Q: The target is a DUF2164 domain-containing protein, with the sequence MPKLDFSNEDQAAIVAKVQDYFLTEFELDVGRFEAEAMLQFFAKEIGAHFYNRGLYDAQAVITGQIDAINDAIYQLEQTPGS

The starting minibinder is MSEEEEEALREDEEFLDKLEEFAERLREMIRRSNPEASPEYRSRVARRFMRLIAEHFAAQLERQGEPEVARRLRERLERRLRRS

A model of the two together, with the target as the first chain:
């Protein structure tokens, strides 16, 4: 279910920046729908890979903290009769 | 080859497949916006974006402690660019 969504205002602002970039750097008057389609493709298909690498990082941190907590709990163990 | 290595290779290839699809969409957008732009010009722009995007991803991999994955990704990208 998670996907990259922009508010209408945010999307319009980013699309305008994409249009301005192509106009300024390449003198290309890119249509709004074309810039929007490129943005959507990038966000959904390429951006997902960047996002997933971030999740892998977070998972690694969480796993490490859980192991540390379990180790701390294990250190509370008492030996009977000692 | 371990299952983790096989999964990593599939993820690399999937990323590069999507990057090539982005490049194709970019070439077509340039063509429609400026029909006088040569095919060579459109390809140069698209390859520039492919390298830029892939380098950002490789840098992230390096920051996450995976420089061999980053090196492999860069090598696979260059092989795809030579085919196009």
């Amino acid at each position: 279910m998670p996907k990259l969504d922009f508010s209408n205002e945010d999307q319009a602002a980013i699309v305008a920046k994409v249009q301005d970039y192509f106009l300024t750097e390449f003198e290309l008057d890119v249509g709004r729908f074309e810039a929007e389609a490129m943005l959507q493709f990038f966000a959904k298909e390429i951006g997902a890979h960047f996002y997933n690498r971030g999740l892998y990082d977070a998972q690694a941190v969480i796993t490490g903290q859980i192991d540390a907590i379990n180790d701390a709990i294990y250190q509370l163990e008492q030996t009977p009769g000692s | 080859m371990s299952e983790e290595e096989e999964e990593a290779l599939r993820e690399d290839e999937e990323f590069l497949d999507k990057l090539e699809e982005f490049a194709e969409r970019l070439r077509e957008m340039i063509r429609r916006s400026n029909p006088e732009a040569s095919p060579e010009y459109r390809s140069r722009v698209a390859r520039r974006f492919m390298r830029l995007i892939a380098e950002h991803f490789a840098a992230q991999l390096e920051r996450q402690g995976e420089p061999e994955v980053a090196r492999r990704l860069r090598e696979r990208l260059e092989r795809r660019l030579r085919r196009s």

All structures here, and all verdicts on whether binding changes, are computed rather than measured.

The first variant makes R25->F and R48->K in the binder. R25 lies against target M38 and F41, while R48 grazes target F26. What happens?

A: Predicted affinity rises, and this variant becomes the reference, the design that edits build on. F25 keeps the arginine's partners and adds target A37, while K48 settles against target F26. An aromatic ring plausibly suits the nonpolar patch better than arginine, though either substitution could be responsible.

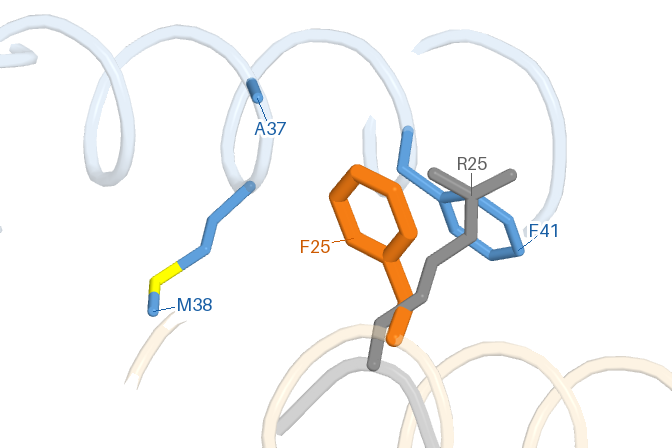
R25->F beside target A37, M38 and F41, with the old side chain gray, the new one orange and target residues blue. Dashes in these pictures mark polar contacts in a single prediction; the description keeps to bonds found in a majority of the models.

Q: What about E14->K, N34->H and H56->R? E14 brushes target H49, loop residue N34 meets target L28 and hydrogen-bonds to the D29 backbone, and H56 touches target F50.

A: The variant comes out behind in the prediction. The new residues keep the old partners, but binder S33 loses its hold on target V30 and the G31 backbone, which may contribute.

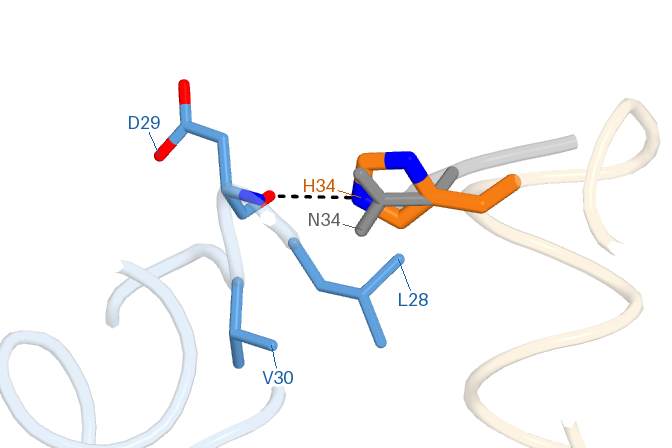
N34->H beside target L28, D29 and V30.

Q: Binder E21 rests on target F41, and binder F57 on target H49, F50 and R53. How do E21->A and F57->Y fare?

A: Predicted binding is about the same, so the reference stays. A21 only skims target F41, and Y57 keeps the phenylalanine's neighbours, suggesting room for a hydroxyl.

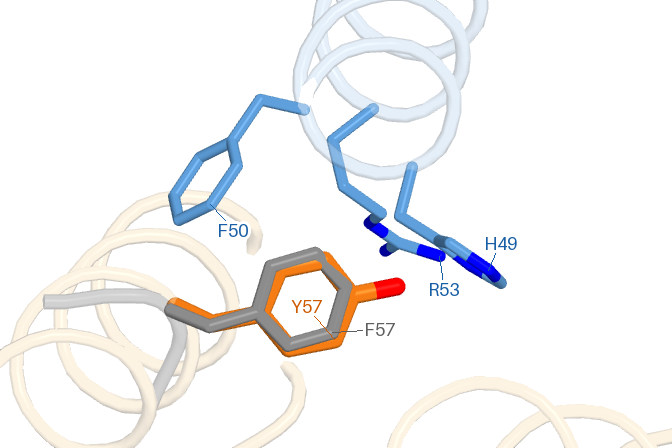
F57->Y with target H49, F50 and R53.

Q: And F25->L, Y41->E and Q64->L? F25 covers target A37, M38 and F41. Y41 touches target L28 and hydrogen-bonds to the F26 backbone, while Q64 hydrogen-bonds to target R53 and D57.

A: The modelled interaction gets much weaker. L25 reaches only target F41, E41 has no lasting contact, and L64 touches target D57 without the hydrogen bonds. Lost nonpolar coverage and lost polar anchors may both matter.

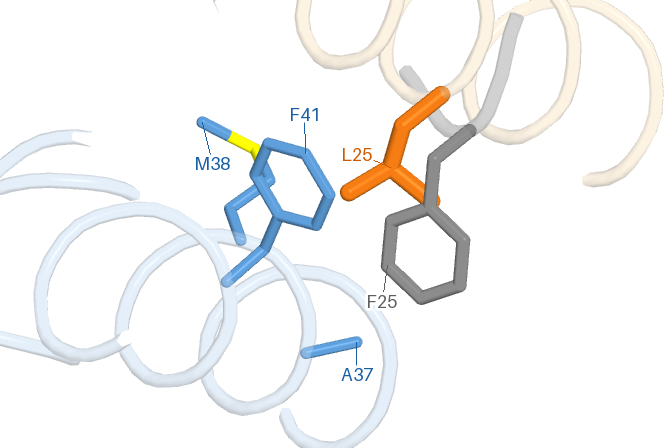
F25->L facing target A37, M38 and F41.

Q: Binder E11 sits at the fringe of target R53 and Y56, and binder I53 leans on target F42 and F50. What do E11->K and I53->S do?

A: Predicted affinity falls. K11 gains a hydrogen bond to target Y56, but S53 scarcely reaches the aromatic rings. A small polar residue probably leaves that hydrophobic spot underfilled.

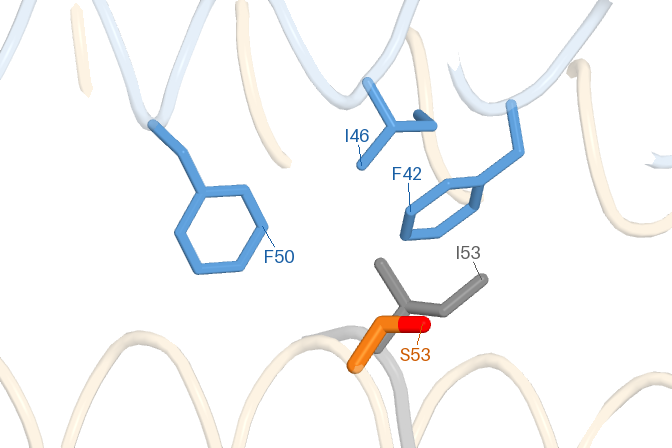
I53->S near target F42, I46 and F50.

Q: Suppose that isoleucine changes by I53->M, along with K48->F at the lysine touching target F26?

A: This is a poorer predicted binder. F48 adds target Y21, and M53 trades target F50 for I46. Meanwhile binder F22 loses target F42 and binder F25 loses target F41, so the new side chains may unsettle the existing fit.

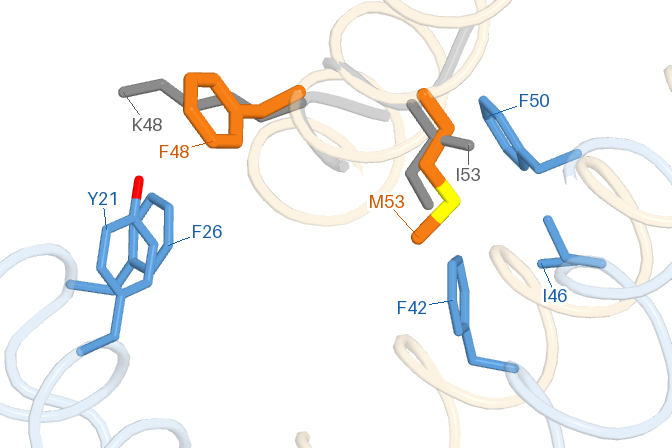
I53->M and K48->F among target Y21, F26, F42, I46 and F50.

Q: How about E21->A, F49->M and Q60->I? E21 contacts target F41, F49 meets target Y21, F22 and F26, and Q60 lies along target R53.

A: The variant comes out ahead in the prediction, and all three substitutions pass into the reference. A21 still touches target F41, M49 retains target Y21 and F26, and I60 reaches target F50 as well as R53. Extra hydrophobic contact from I60 is a plausible reason, but its effect is not isolated.

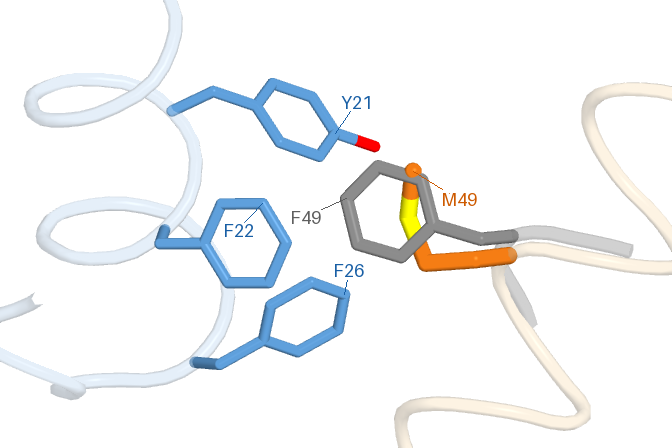
F49->M beside target Y21, F22 and F26.

Q: Binder F22 nestles among target M38, F41, F42 and I46. Binder S33 meets target V30 and the G31 backbone, and binder F57 spans target H49, F50 and R53. What follows from F22->L, S33->K and F57->L?

A: Predicted affinity falls sharply. L22 keeps only target F41 and I46, and L57 only target F50. K33 shifts to target E34, giving up the backbone hydrogen bond. The leucines seem too small to replace the rings, though the lysine may share the blame.

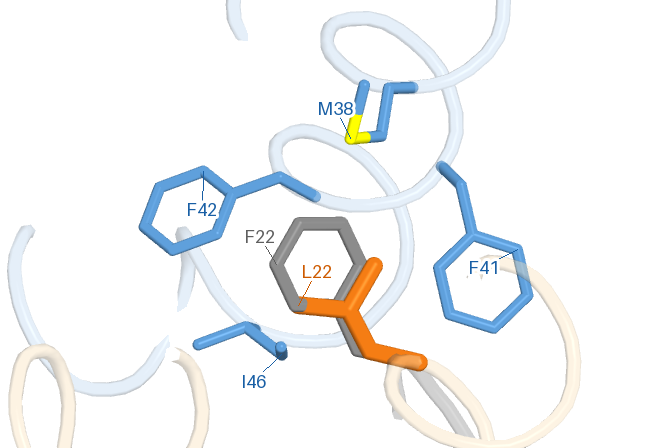
F22->L among target M38, F41, F42 and I46.

Q: What of A37->I, F57->Y and I60->M? In the binder's loop, A37 just reaches target L28, while F57 and I60 share target F50 and R53.

A: The modelled interaction gets weaker. I37 now rests on target L28, and Y57 and M60 keep their predecessors' partners, so the local contacts do not explain it. Indirect losses might: binder F22 parts from target F42, and binder S33 from target V30 and G31.

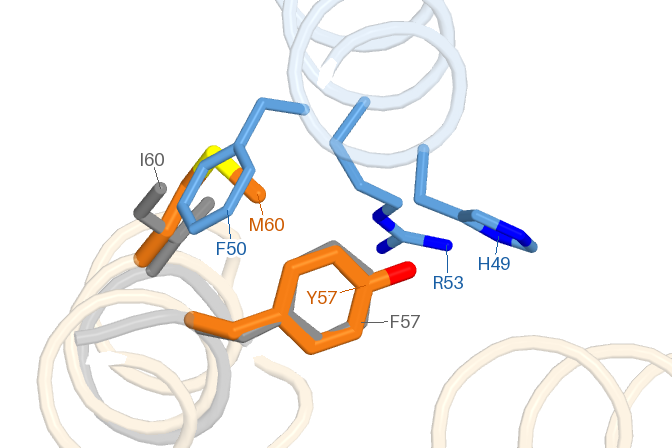
F57->Y and I60->M with target H49, F50 and R53.

Q: Binder N34 and Y41 both touch target L28 and bond to nearby backbone, and binder E66 forms a salt bridge with target R53. What about N34->H, Y41->M and E66->L?

A: The prediction is roughly level, and the reference is kept. H34 preserves its backbone bond and adds target V30, M41 lies on target F26, and L66 hardly meets target R53. Binder E11 picks up a salt bridge to that arginine, perhaps compensating.

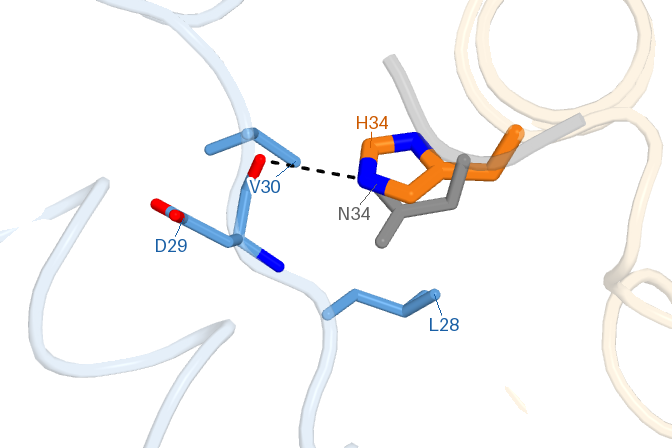
N34->H alongside target L28, D29 and V30.

Q: And F25->W with Q64->T? F25 sits over target A37, M38 and F41, while Q64 touches target Y56 and hydrogen-bonds to target R53 and D57.

A: They make a poorer predicted binder. W25 covers the same residues, whereas T64 merely touches target D57. Threonine is probably too short for glutamine's hydrogen bonds, and tryptophan's bulk may also disturb its neighbours.

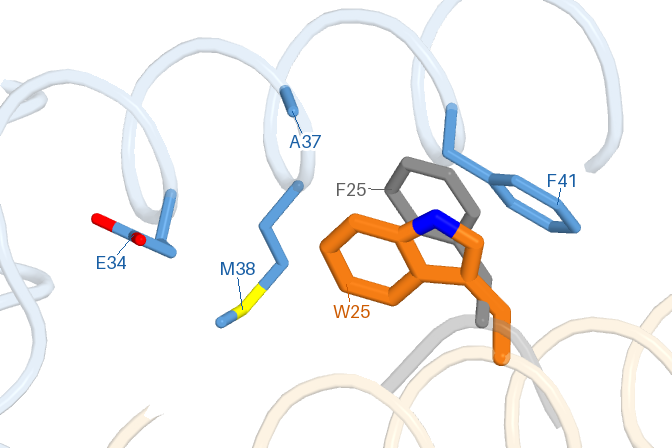
F25->W facing target E34, A37, M38 and F41.

Q: Binder K18 has a salt bridge to target E45, binder I30 touches target L28, and binder L61 touches target R53. How do K18->P, I30->K and L61->M turn out?

A: Far behind in the prediction. The binder cannot be placed reliably on the target, so no new contacts can be described. Proline likely disrupts the first helix, and K30 puts a charge where a nonpolar contact was.

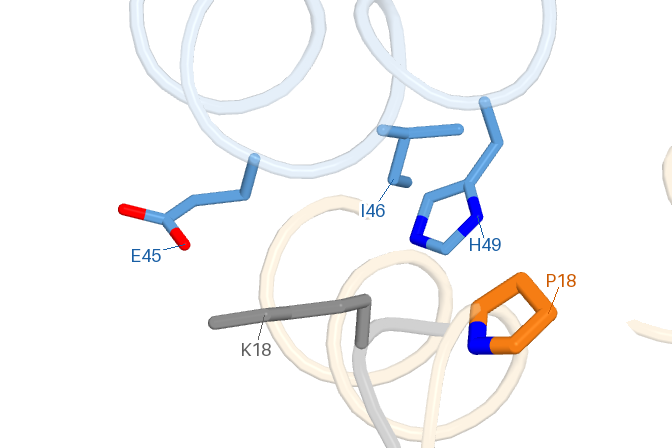
K18->P near target E45, I46 and H49, with the variant laid onto the reference's pose.

Q: What happens with F22->S and I60->D? The binder's ring contacts target M38, F41, F42 and I46, and its isoleucine target F50 and R53.

A: There is a large fall in predicted affinity. S22 retains only target F41 and F42, and D60 just grazes target F50, with no salt bridge to R53. Both put small polar groups against hydrophobic surface, the likely cost.

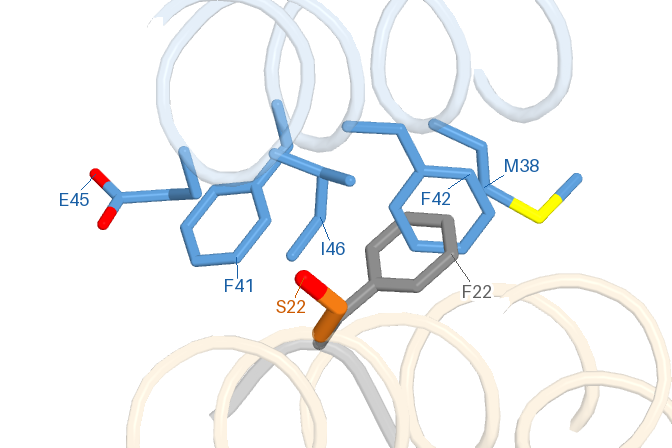
F22->S among target M38, F41, F42, E45 and I46.

Q: Take K18->L, F22->M and F57->D. These replace the salt bridge to target E45, the ring between target M38 and I46, and the ring on target H49, F50 and R53. What results?

A: The modelled interaction weakens despite new contacts. L18 lies against target F41, E45 and I46, and D57 gains a hydrogen bond to target H49 and a salt bridge to R53. But M22 misses target M38 and I46. The gains apparently cannot replace the aromatic packing.

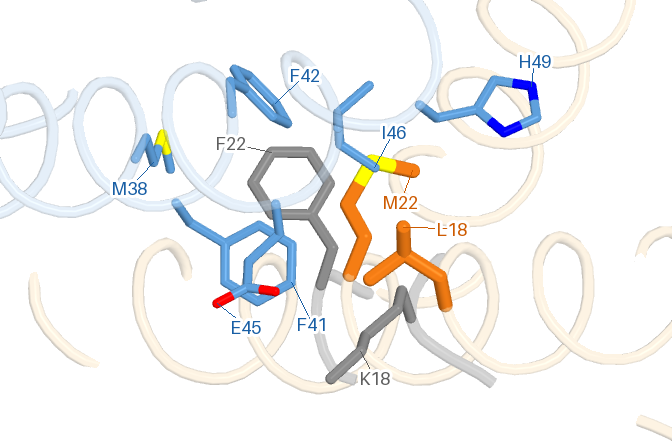
F22->M and K18->L with target M38, F41, F42, E45, I46 and H49.

Q: Binder L26 touches target M38, and binder K48 touches target F26. What about L26->Y and K48->R?

A: This is a much poorer predicted binder. Y26 adds target F22 and R48 forms a salt bridge with target E25, while binder F22 loses target M38. Tyrosine may crowd this nonpolar region, but the contacts do not explain so large a drop.

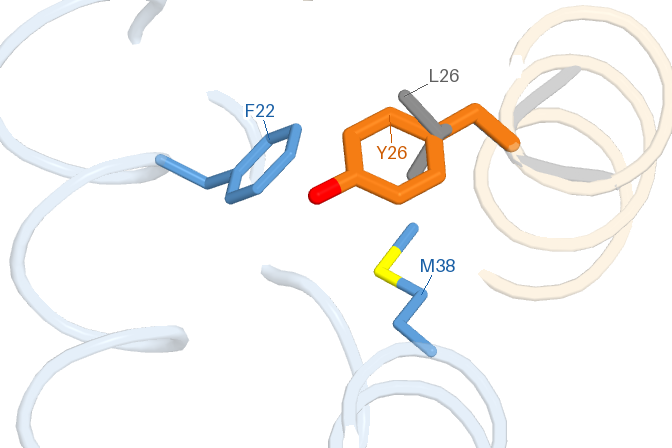
L26->Y beside target F22 and M38.

Q: And I53->A with E66->R, where I53 meets target F42 and F50, and E66 pairs with target R53?

A: Predicted affinity falls. A53 makes only glancing contact with the rings, and R66 finds no stable partner. Like serine, alanine probably leaves a gap, and a positive charge near the target's arginine may add to the cost.

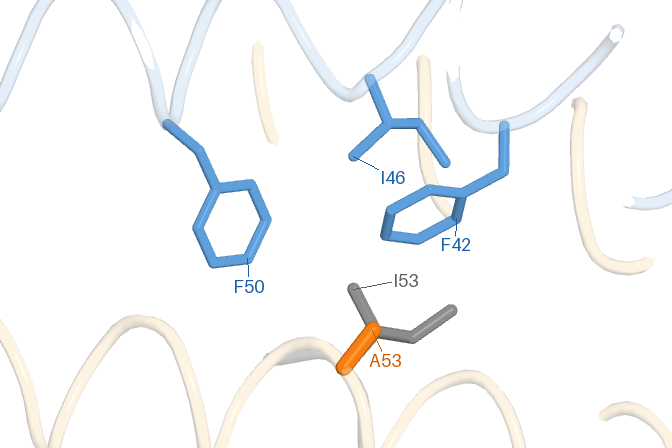
I53->A near target F42, I46 and F50.

Q: How do F25->I and Y41->D compare? F25 covers target A37, M38 and F41, and Y41 holds target L28 and the F26 backbone.

A: They come out behind in the prediction. I25 loses target A37, and D41 makes no persistent contact. This echoes the earlier leucine and glutamate, but the same positions change together, so their effects remain entangled.

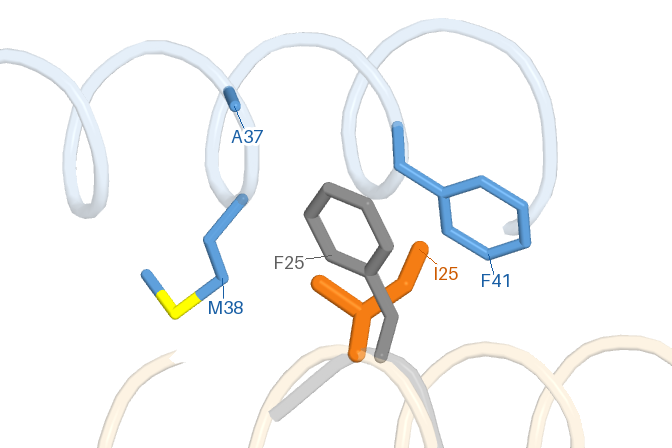
F25->I facing target A37, M38 and F41.

Q: What about K18->M, A21->K and S33->T? K18 pairs with target E45, A21 touches target F41, and S33 meets target V30 and G31.

A: The modelled interaction gets weaker. M18 touches target E45 without a charge pair, K21 only brushes target F41, and T33 moves to target E34. Losing serine's backbone hydrogen bond may contribute, although an earlier variant loses it with little effect.

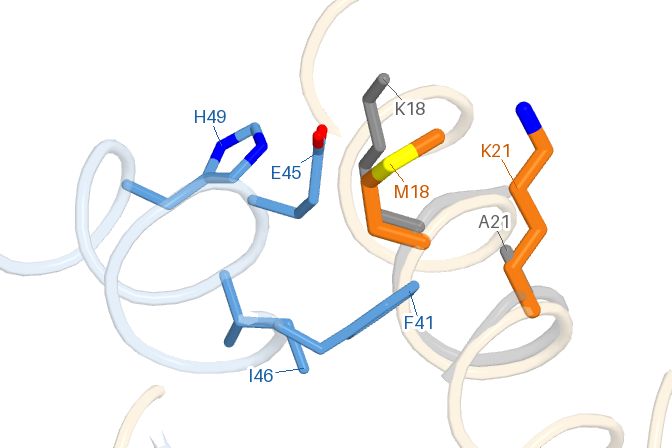
K18->M and A21->K with target F41, E45, I46 and H49.

Q: And F15->L, K18->A and L61->M, whose present side chains contact target H49, E45 and R53, respectively?

A: Predicted affinity is essentially unchanged, and the reference stands. L15 and M61 keep those partners, while A18 has only faint contacts. The salt bridge to target E45 therefore looks dispensable, at least in this combination.

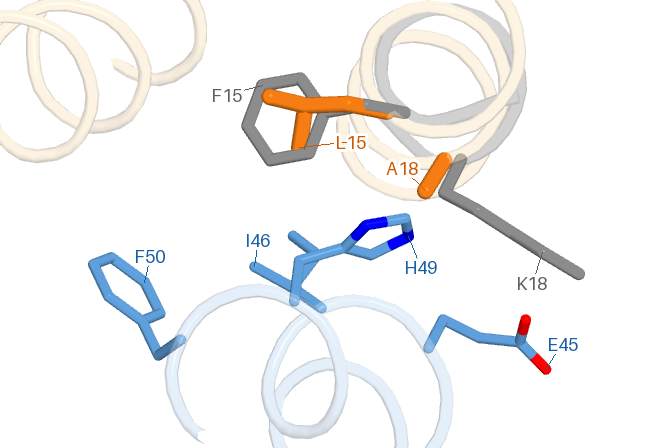
K18->A and F15->L near target E45, I46, H49 and F50.

Q: Which design is best overall?

A: The reference carrying E21->A, R25->F, R48->K, F49->M and Q60->I, a far better predicted binder than the start, with a confidently modelled interface. Its sequence is MSEEEEEALREDEEFLDKLEAFAEFLREMIRRSNPEASPEYRSRVARKMMRLIAEHFAAILERQGEPEVARRLRERLERRLRRS

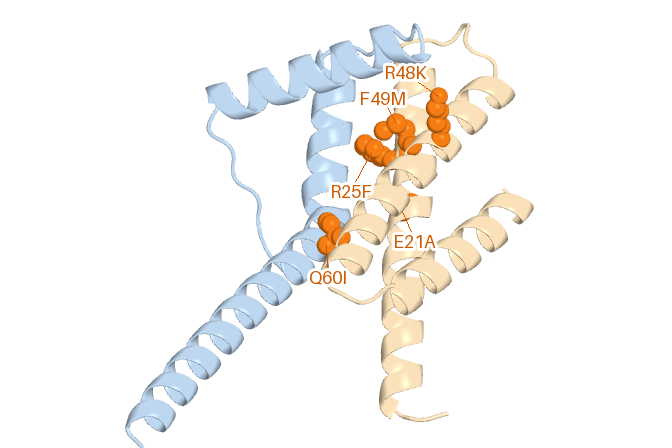
The whole final complex, with the target pale blue, the binder pale orange and side chains that differ from the start as orange spheres.

Q: What does this target want from a binder?

A: The predictions favor broad, well-fitted hydrophobic contact, though the grouped substitutions make each position's role an inference. On the binder's first helix, they favor phenylalanine at 22 and 25 against the target surface around M38 and F41, with leucine at 26. On the second, they favor isoleucine at 53 against target F42 and F50, plus an aromatic ring at 57 and isoleucine at 60 near target F50 and R53. Methionine serves at 49.

At the edges, they favor binder Q64 hydrogen-bonding to target R53 and D57. Binder S33, N34 and Y41 bond to the target's backbone, although H34 and M41 are tolerated in one combination. The salt bridges from binder K18 and E66 appear more negotiable.

The changes to avoid, going by the predictions, are smaller or polar residues at binder 22, 25, 53 and 60, leucine or aspartate at 57, acids at 41, extra bulk at 25 or 26, and proline within the first helix.